The binder covers a patch of the large ribosomal subunit protein uL23 where strands, short helices and the C-terminal tail bring hydrophobic side chains together among charged ones. It is a helical minibinder of 88 residues, and at the start it meets this surface mainly through its third helix.

Target sequence: MATITDPRDIILAPVISEKSYGLIEDNVYTFVVHPDSNKTQIKIAIEKIFDVKVDSVNTANRQGKRKRTRTGFGKRKSTKRAIVKLAAGSKPIDLFGAPA

Starting binder: HLLDRMIEEVARLMERLMAMSPSARDYRRYLRALERTLRLIRRLKRRASGRMRRELMRMERDLFIYYKFYMALYKFHLEEMRARRAHQ

Predicted complex (target, then binder):
Amino acid sequence: MATITDPRDIILAPVISEKSYGLIEDNVYTFVVHPDSNKTQIKIAIEKIFDVKVDSVNTANRQGKRKRTRTGFGKRKSTKRAIVKLAAGSKPIDLFGAPA
Amino acid sequence: HLLDRMIEEVARLMERLMAMSPSARDYRRYLRALERTLRLIRRLKRRASGRMRRELMRMERDLFIYYKFYMALYKFHLEEMRARRAHQ
């Protein structure tokens, strides 16, 4: 594959779940990432976008599931997720603050 | 109930927005759509109580995470543009 270099093409969306919320206090964040990205690309992209320091990245592939939405059928789509742990001295990623 | 129907309409809009994959050229328009939807949720939340209010609070929390995420991507885009000008 051609090399993916743009952080915005690597980090695609936050993962929002009760499990991912529970990991935030440990400075662990979960994102949907480009399927062709690797751990090094993901680390660099996160550090650039959020101006933080990453300790480690683990990836997991999620098989797409048929999803029923309120507007009809959800599409079946496989996703790649990255579980990102920040280094001890890093500032947190500011995604989970209270709305204004 | 009218409030229940309005909550269902906003939930559908929210699900549509969360399923989108905006590109950099669409970030500003997408962020405005998120802001409008957040304002709707907040308005409904002020009128709601009990179960409906708790559901709206969850919707607001989740959509705000998307807003902050794409705001960070947009800010990164703007900083890249500034860096390019400084290099010229």

All structures and binding outcomes here come from prediction, and none has been measured. Each mutant is made from the parent sequence, the best binder so far.

## Mutant 1: M20K

Binder Met20, in the loop after the first helix, has no steady contact with the target. Predicted affinity after M20K stands above that of the parent sequence. Lys20 only grazes target Asp9, but binder Ser21, Pro22 and Tyr27 gain hydrogen bonds to target Asp9 or Arg8. A positive charge near the aspartate may help seat the loop. M20K is carried forward.

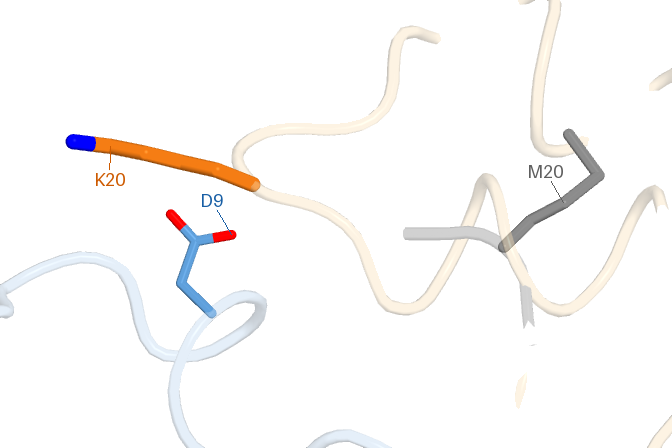
M20K beside target Asp9, with the old side chain gray, the new one orange and the target blue. Throughout, dashed lines are the polar contacts of just the one model drawn; the text counts only contacts that most of the models share.

## Mutant 2: A19M

In the same loop, binder Ala19 just brushes target Asp9. If tested, A19M should come out level with the parent sequence. Methionine makes the same glancing contact, so its extra length seems to find nothing to grip. Ala19 stays.

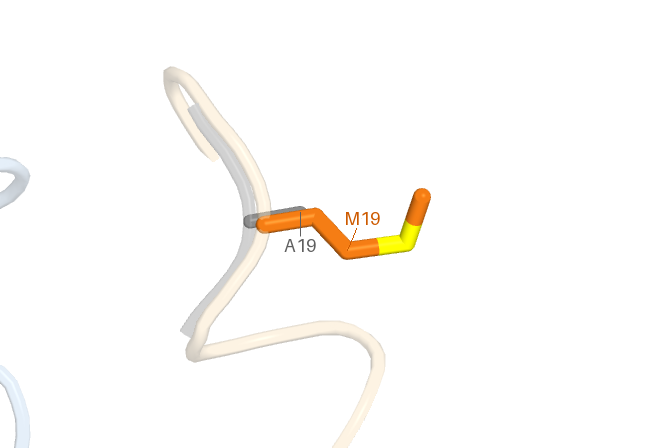
A19M, with no target residue near enough to draw.

## Mutant 3: P22Q

Binder Pro22 links the loop to target Arg8 through a backbone hydrogen bond. With P22Q in place, the binder is predicted to underperform the parent sequence. Glutamine keeps that bond, but binder Ser21 and Tyr27 lose theirs to target Asp9 and Arg8, respectively. Proline's ring restricts the backbone and probably holds these neighbors in position.

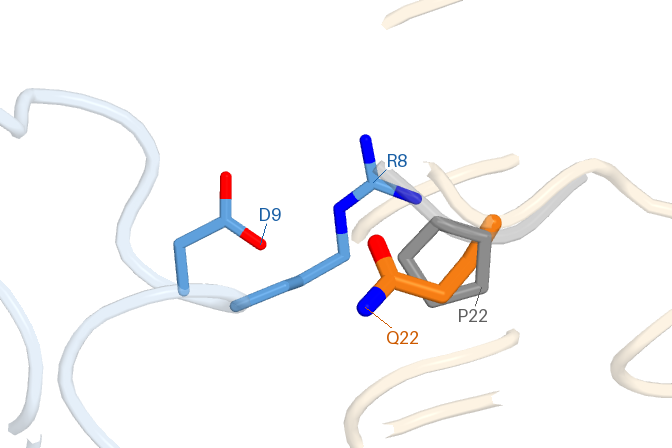
P22Q with target Arg8 and Asp9.

## Mutant 4: D62E

On the third helix, binder Asp62 rests against target Ile16 and hydrogen-bonds to target Tyr21. From what the model says, D62E likely has no effect on binding. The longer glutamate keeps the packing and loses the hydrogen bond, which suggests that this bond contributes little. Asp62 stays.

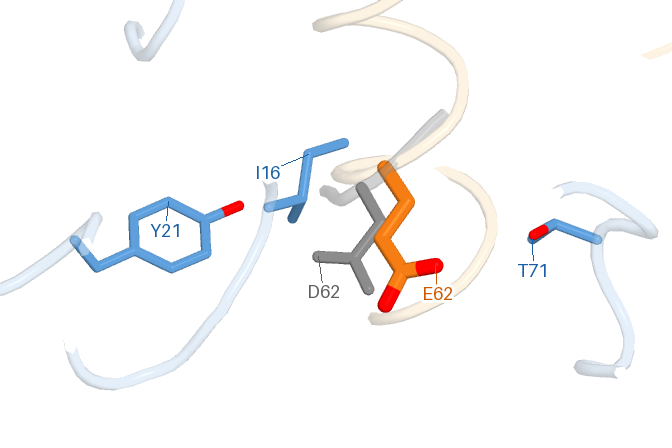
D62E with target Ile16, Tyr21 and Thr71.

## Mutant 5: D62P

This mutation replaces the same aspartate beside target Ile16 and Tyr21. Against the target, D62P is expected to make a worse binder. Proline still touches Ile16, but binder positions 61 and 62 both lose hydrogen bonds to target Tyr21. Since glutamate is tolerated, the likelier problem is the backbone: proline lacks the amide hydrogen that a helix relies on.

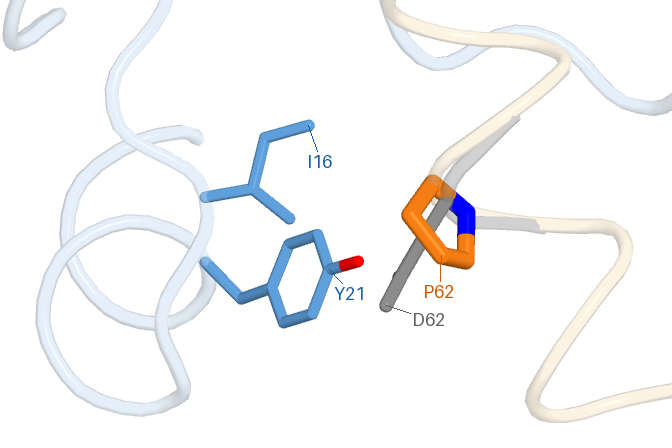
D62P with target Ile16 and Tyr21.

## Mutant 6: K68I and F76I

Further along the third helix, binder Lys68 forms a salt bridge with target Asp94 and touches Leu95, while binder Phe76 covers target Pro7, Arg8, Lys48 and Ile49. Computed affinity after K68I and F76I falls far below that of the parent sequence. The binder shifts, with Ile68 reaching only target Leu95 and Ile76 only target Ile49. The lost charge pair, the lost ring or both could be responsible.

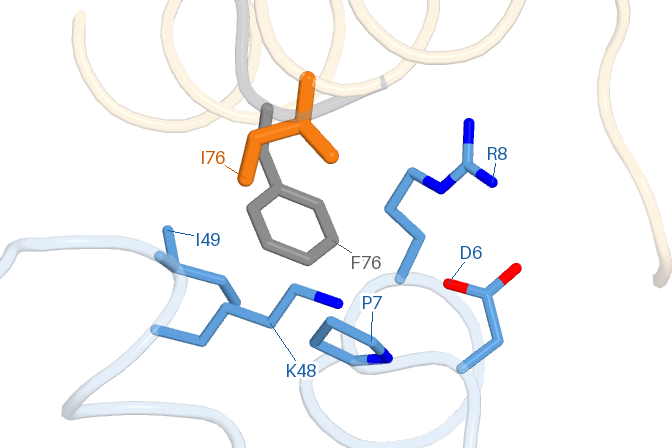
F76I with target Pro7, Arg8, Lys48 and Ile49.

## Mutant 7: F69Y

Binder Phe69, midway along the third helix, nestles among target Ile11, Leu12, Ala13, Pro14, Phe31, Phe50 and Leu95. In a test, F69Y would be expected to finish far behind the parent sequence. Tyrosine keeps these contacts and hydrogen-bonds to the backbone of target Ile11, but binder Pro22 and Tyr27 lose their bonds to target Arg8. Fitting a hydroxyl into this hydrophobic pocket may cost more than the new bond repays.

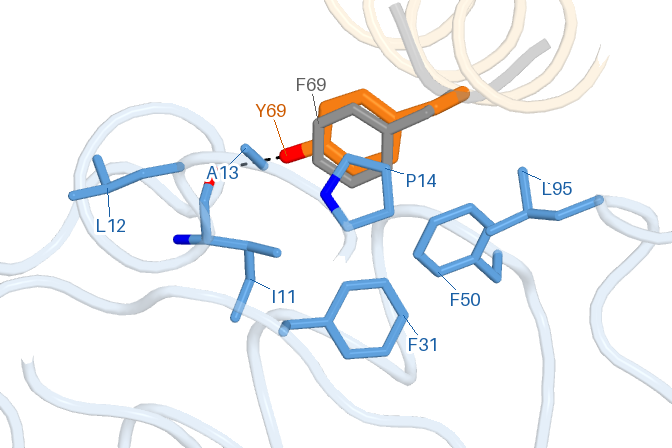
F69Y among target Ile11, Pro14, Phe31, Phe50 and Leu95.

## Mutant 8: M18F and I65D

Binder Met18, on the first helix, skims target Leu12 and Ala13, and binder Ile65, on the third, lies against target Pro14, Ile16, Tyr21, Leu95 and Phe96. With M18F and I65D, the modelled binder badly underperforms the parent sequence. Phe18 settles onto the same target pair, while Asp65 retains only target Tyr21, with a hydrogen bond. A charge in this oily patch is the likely cause, though neither mutation is tried alone.

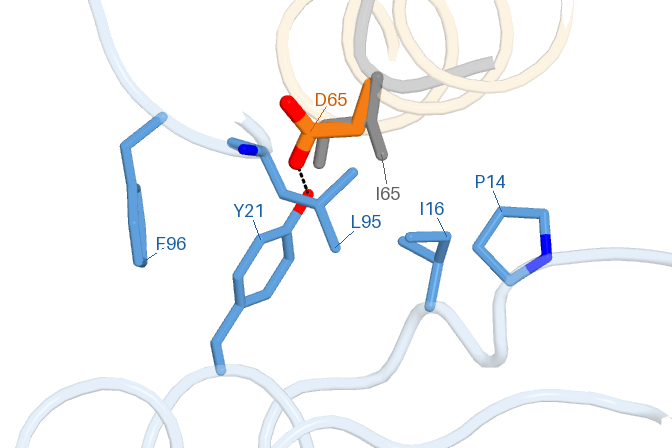
I65D with target Pro14, Ile16, Tyr21, Leu95 and Phe96.

## Mutant 9: P22Y

Tyrosine now replaces binder Pro22, the loop residue bonded to target Arg8. According to the model, P22Y likely diminishes binding greatly. The ring leans on Arg8 and hydrogen-bonds to target Asp9, yet the loop's backbone bonds to both disappear. As with glutamine, removing proline appears to disturb the loop's shape.

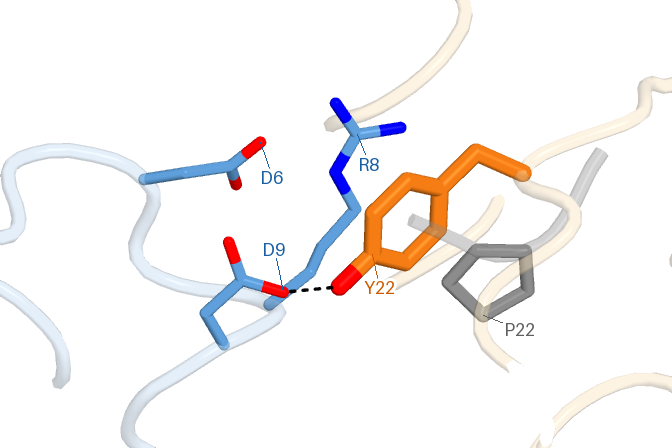
P22Y with target Asp6, Arg8 and Asp9.

## Mutant 10: I65V and F76Y

Binder Ile65 occupies the hydrophobic patch around target Pro14 and Phe96, and binder Phe76 spans target Pro7, Arg8, Lys48 and Ile49. Together, I65V and F76Y make for a better binder in the prediction. Valine gives up only target Leu95, and tyrosine keeps all the old ring's partners. Elsewhere, binder Arg61 gains a salt bridge with target Glu18, and binder Ile7 and Tyr66 reach target Thr71 and Phe73. These conservative mutations may let the helix settle better, but neither can be credited alone. Both are carried forward.

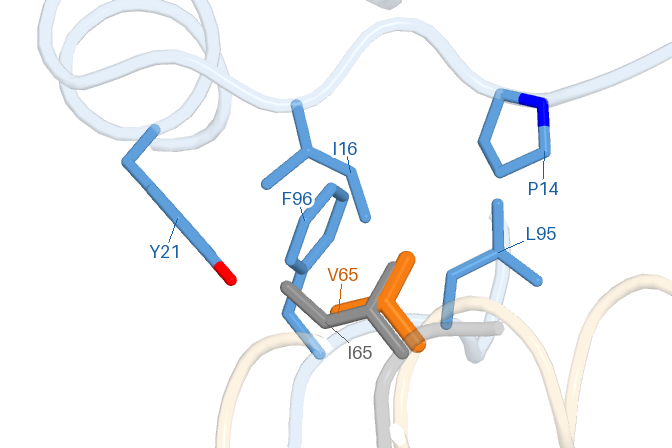
I65V with target Pro14, Ile16, Tyr21, Leu95 and Phe96.

## Mutant 11: Y76V

The binder's new Tyr76 lies across target Pro7, Arg8, Lys48 and Ile49. Predicted affinity after Y76V stands below that of the parent sequence. Valine reaches only Arg8 and Ile49 of that group, suggesting that it takes a broad ring to bridge these two target helices fully.

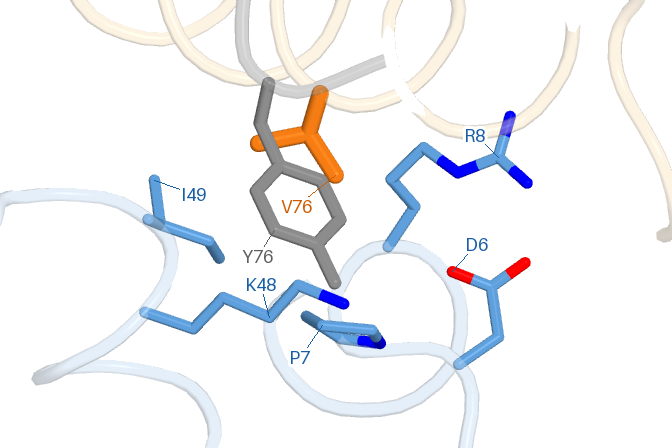
Y76V with target Pro7, Arg8, Lys48 and Ile49.

## Mutant 12: Y27F and Y66P

Binder Tyr27, on the second helix, hydrogen-bonds to target Arg8, and binder Tyr66, on the third, contacts target Pro14, Ile16 and Phe73. If tested, Y27F with Y66P is expected to trail the parent sequence by a wide margin. Phe27 has no lasting contact, and Pro66 keeps only target Ile16. The missing hydroxyl, the reduced packing and a proline inside the helix could each contribute.

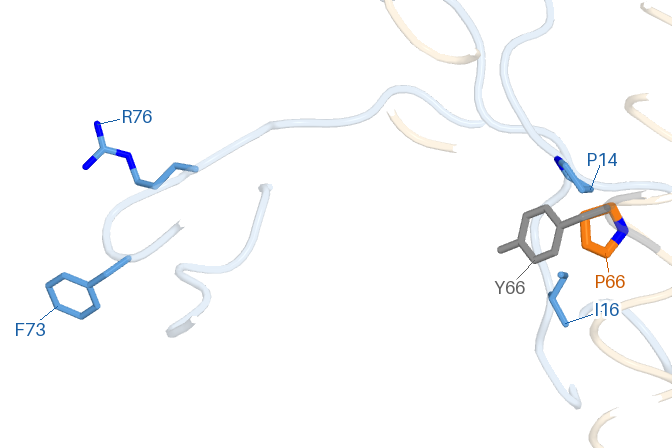
Y66P with target Pro14, Ile16, Phe73 and Arg76.

## Mutant 13: F69I

Binder Phe69 fills the pocket running from target Ile11 to Phe31 and Phe50. With F69I in place, the binder is predicted to fall far short of the parent sequence. Isoleucine keeps target Pro14, Phe31, Phe50 and Leu95 but loses target Ile11, Leu12 and Ala13. Taken with F69Y, this implies a pocket suited to a full, nonpolar ring.

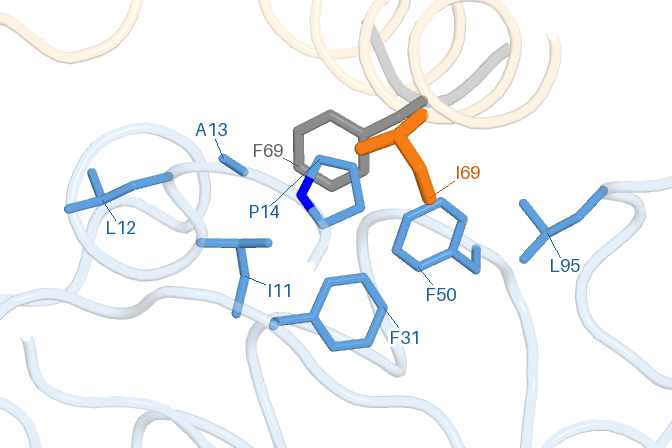
F69I among target Ile11, Leu12, Ala13, Phe31 and Phe50.

## Mutant 14: S21D and Y66I

Binder Ser21 makes backbone and side-chain hydrogen bonds to target Asp9, and binder Tyr66 touches target Pro14, Ile16 and Phe73. The model indicates that S21D with Y66I likely weakens binding. Asp21 loses steady contact, Ile66 keeps only target Ile16, and binder Pro22 and Tyr27 lose their bonds to target Arg8. Repulsion between the aspartates is plausible, but cannot be separated from loss of the ring.

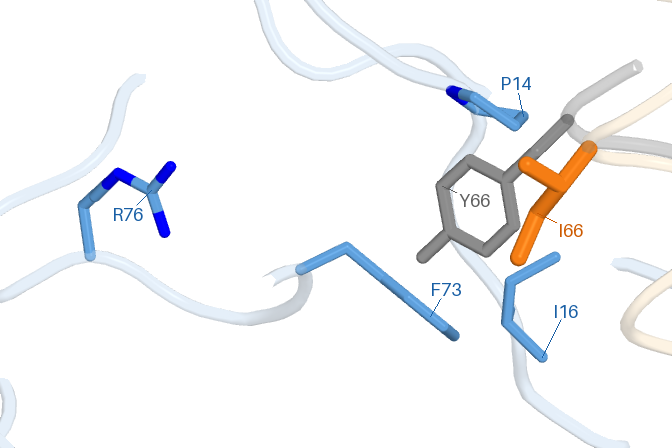
Y66I with target Pro14, Ile16, Phe73 and Arg76.

## Mutant 15: H77L

Binder His77, late in the third helix, sits against target Arg8. H77L is predicted to make a better binder. Leucine keeps that contact and binder Leu73 joins it, although the contacts with target Thr71 and Phe73 lapse. Arginine has a hydrocarbon stem beneath its charged tip, which leucine may suit better than polar histidine does. H77L is carried forward.

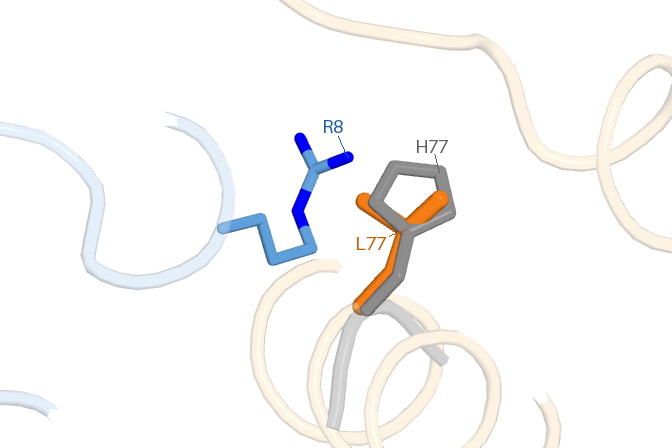
H77L beside target Arg8.

## Mutant 16: K68R

Binder Lys68 pairs with target Asp94 and touches target Leu95. Modelled affinity after K68R stands level with that of the parent sequence. Arginine preserves the salt bridge and picks up target Gly97 as binder Phe64 loses it, so either positive side chain seems to serve. Lys68 stays.

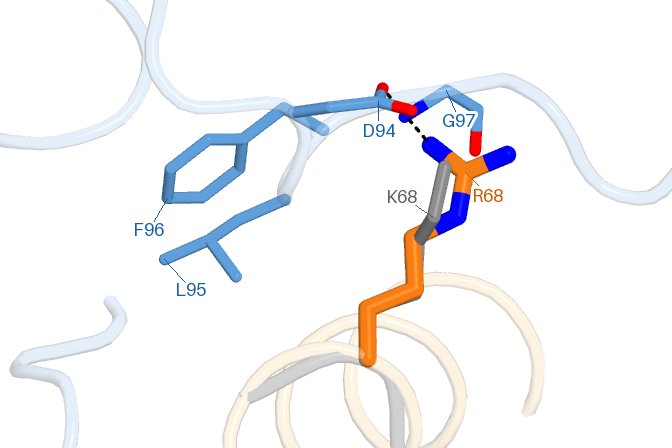
K68R with target Asp94, Leu95, Phe96 and Gly97.

## Mutant 17: K20I and R58W

Binder Lys20 lightly touches target Asp9, while binder Arg58, on the third helix, has no regular partner on the target. K20I with R58W should, by prediction, come out far behind the parent sequence. Neither new side chain holds a contact, and binder Ser21 loses its bonds to target Asp9. This fits the idea that lysine seats the loop, though the tryptophan may also matter.

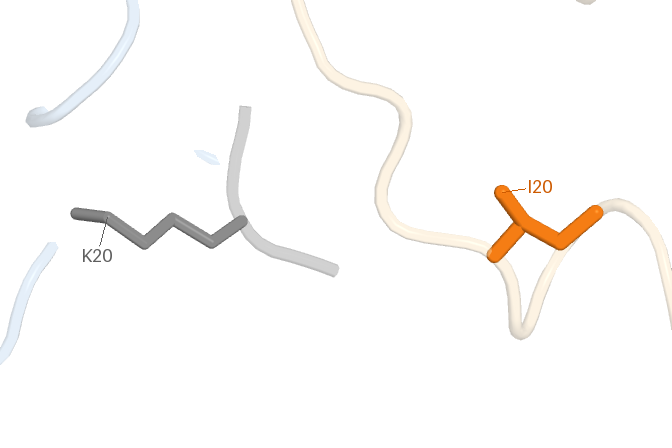
K20I, with no target residue near enough to draw.

## Mutant 18: Y70V and Y76V

On the third helix, binder Tyr70 hydrogen-bonds to the backbone of target Leu12, and binder Tyr76 covers target Pro7, Arg8 and Lys48. With Y70V and Y76V, the binder is computed to underperform the parent sequence. Val70 makes no steady contact, and Val76 meets only target Arg8 and Ile49. Y76V is already unfavorable alone in an earlier parent sequence, so the cost of Y70V remains uncertain.

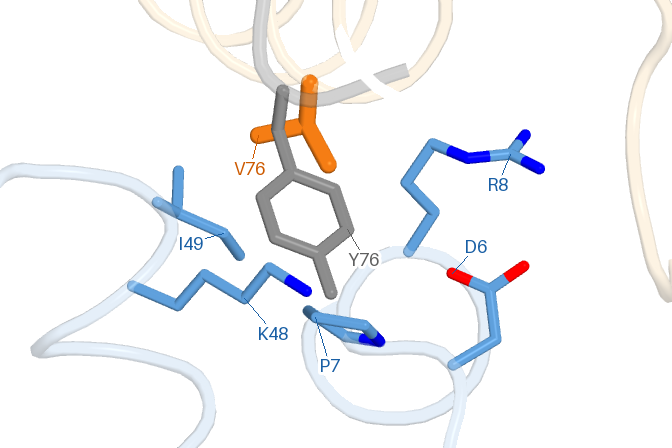
Y76V with target Pro7, Arg8, Lys48 and Ile49.

## The final design and its interface

The best design is mutant 15, which carries M20K, I65V, F76Y and H77L. It is predicted to bind far better than the starting binder, and its interface is modelled with confidence.

Final binder: HLLDRMIEEVARLMERLMAKSPSARDYRRYLRALERTLRLIRRLKRRASGRMRRELMRMERDLFVYYKFYMALYKYLLEEMRARRAHQ

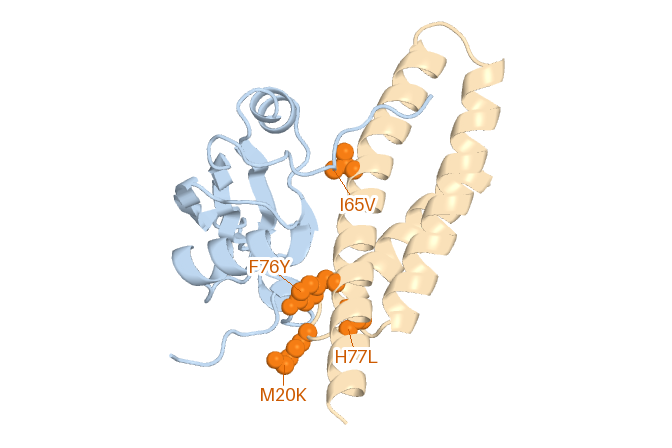
The final complex, with the target pale blue, the binder pale orange and side chains that differ from the start as orange spheres.

The predictions favor an unbroken third helix with a hydrophobic center: binder Phe69 in the pocket by target Phe31 and Phe50, and a branched nonpolar residue such as Val65 against target Pro14 and Ile16. Around that center, they favor a positive side chain at binder position 68 for target Asp94, an aromatic ring at 76, and leucine at 77 against target Arg8. Binder Tyr27, Tyr66 and Tyr70 seem worth keeping, though each is changed only alongside another mutation.

The binder's loop appears to provide a second anchor, with Lys20, Ser21 and Pro22 facing target Arg8 and Asp9. The predictions argue against replacing that proline, putting proline in the contact helix, shrinking the ring at 69 or 76, or adding a hydroxyl at 69. Less directly, they also disfavor a negative charge at binder position 21 or 65.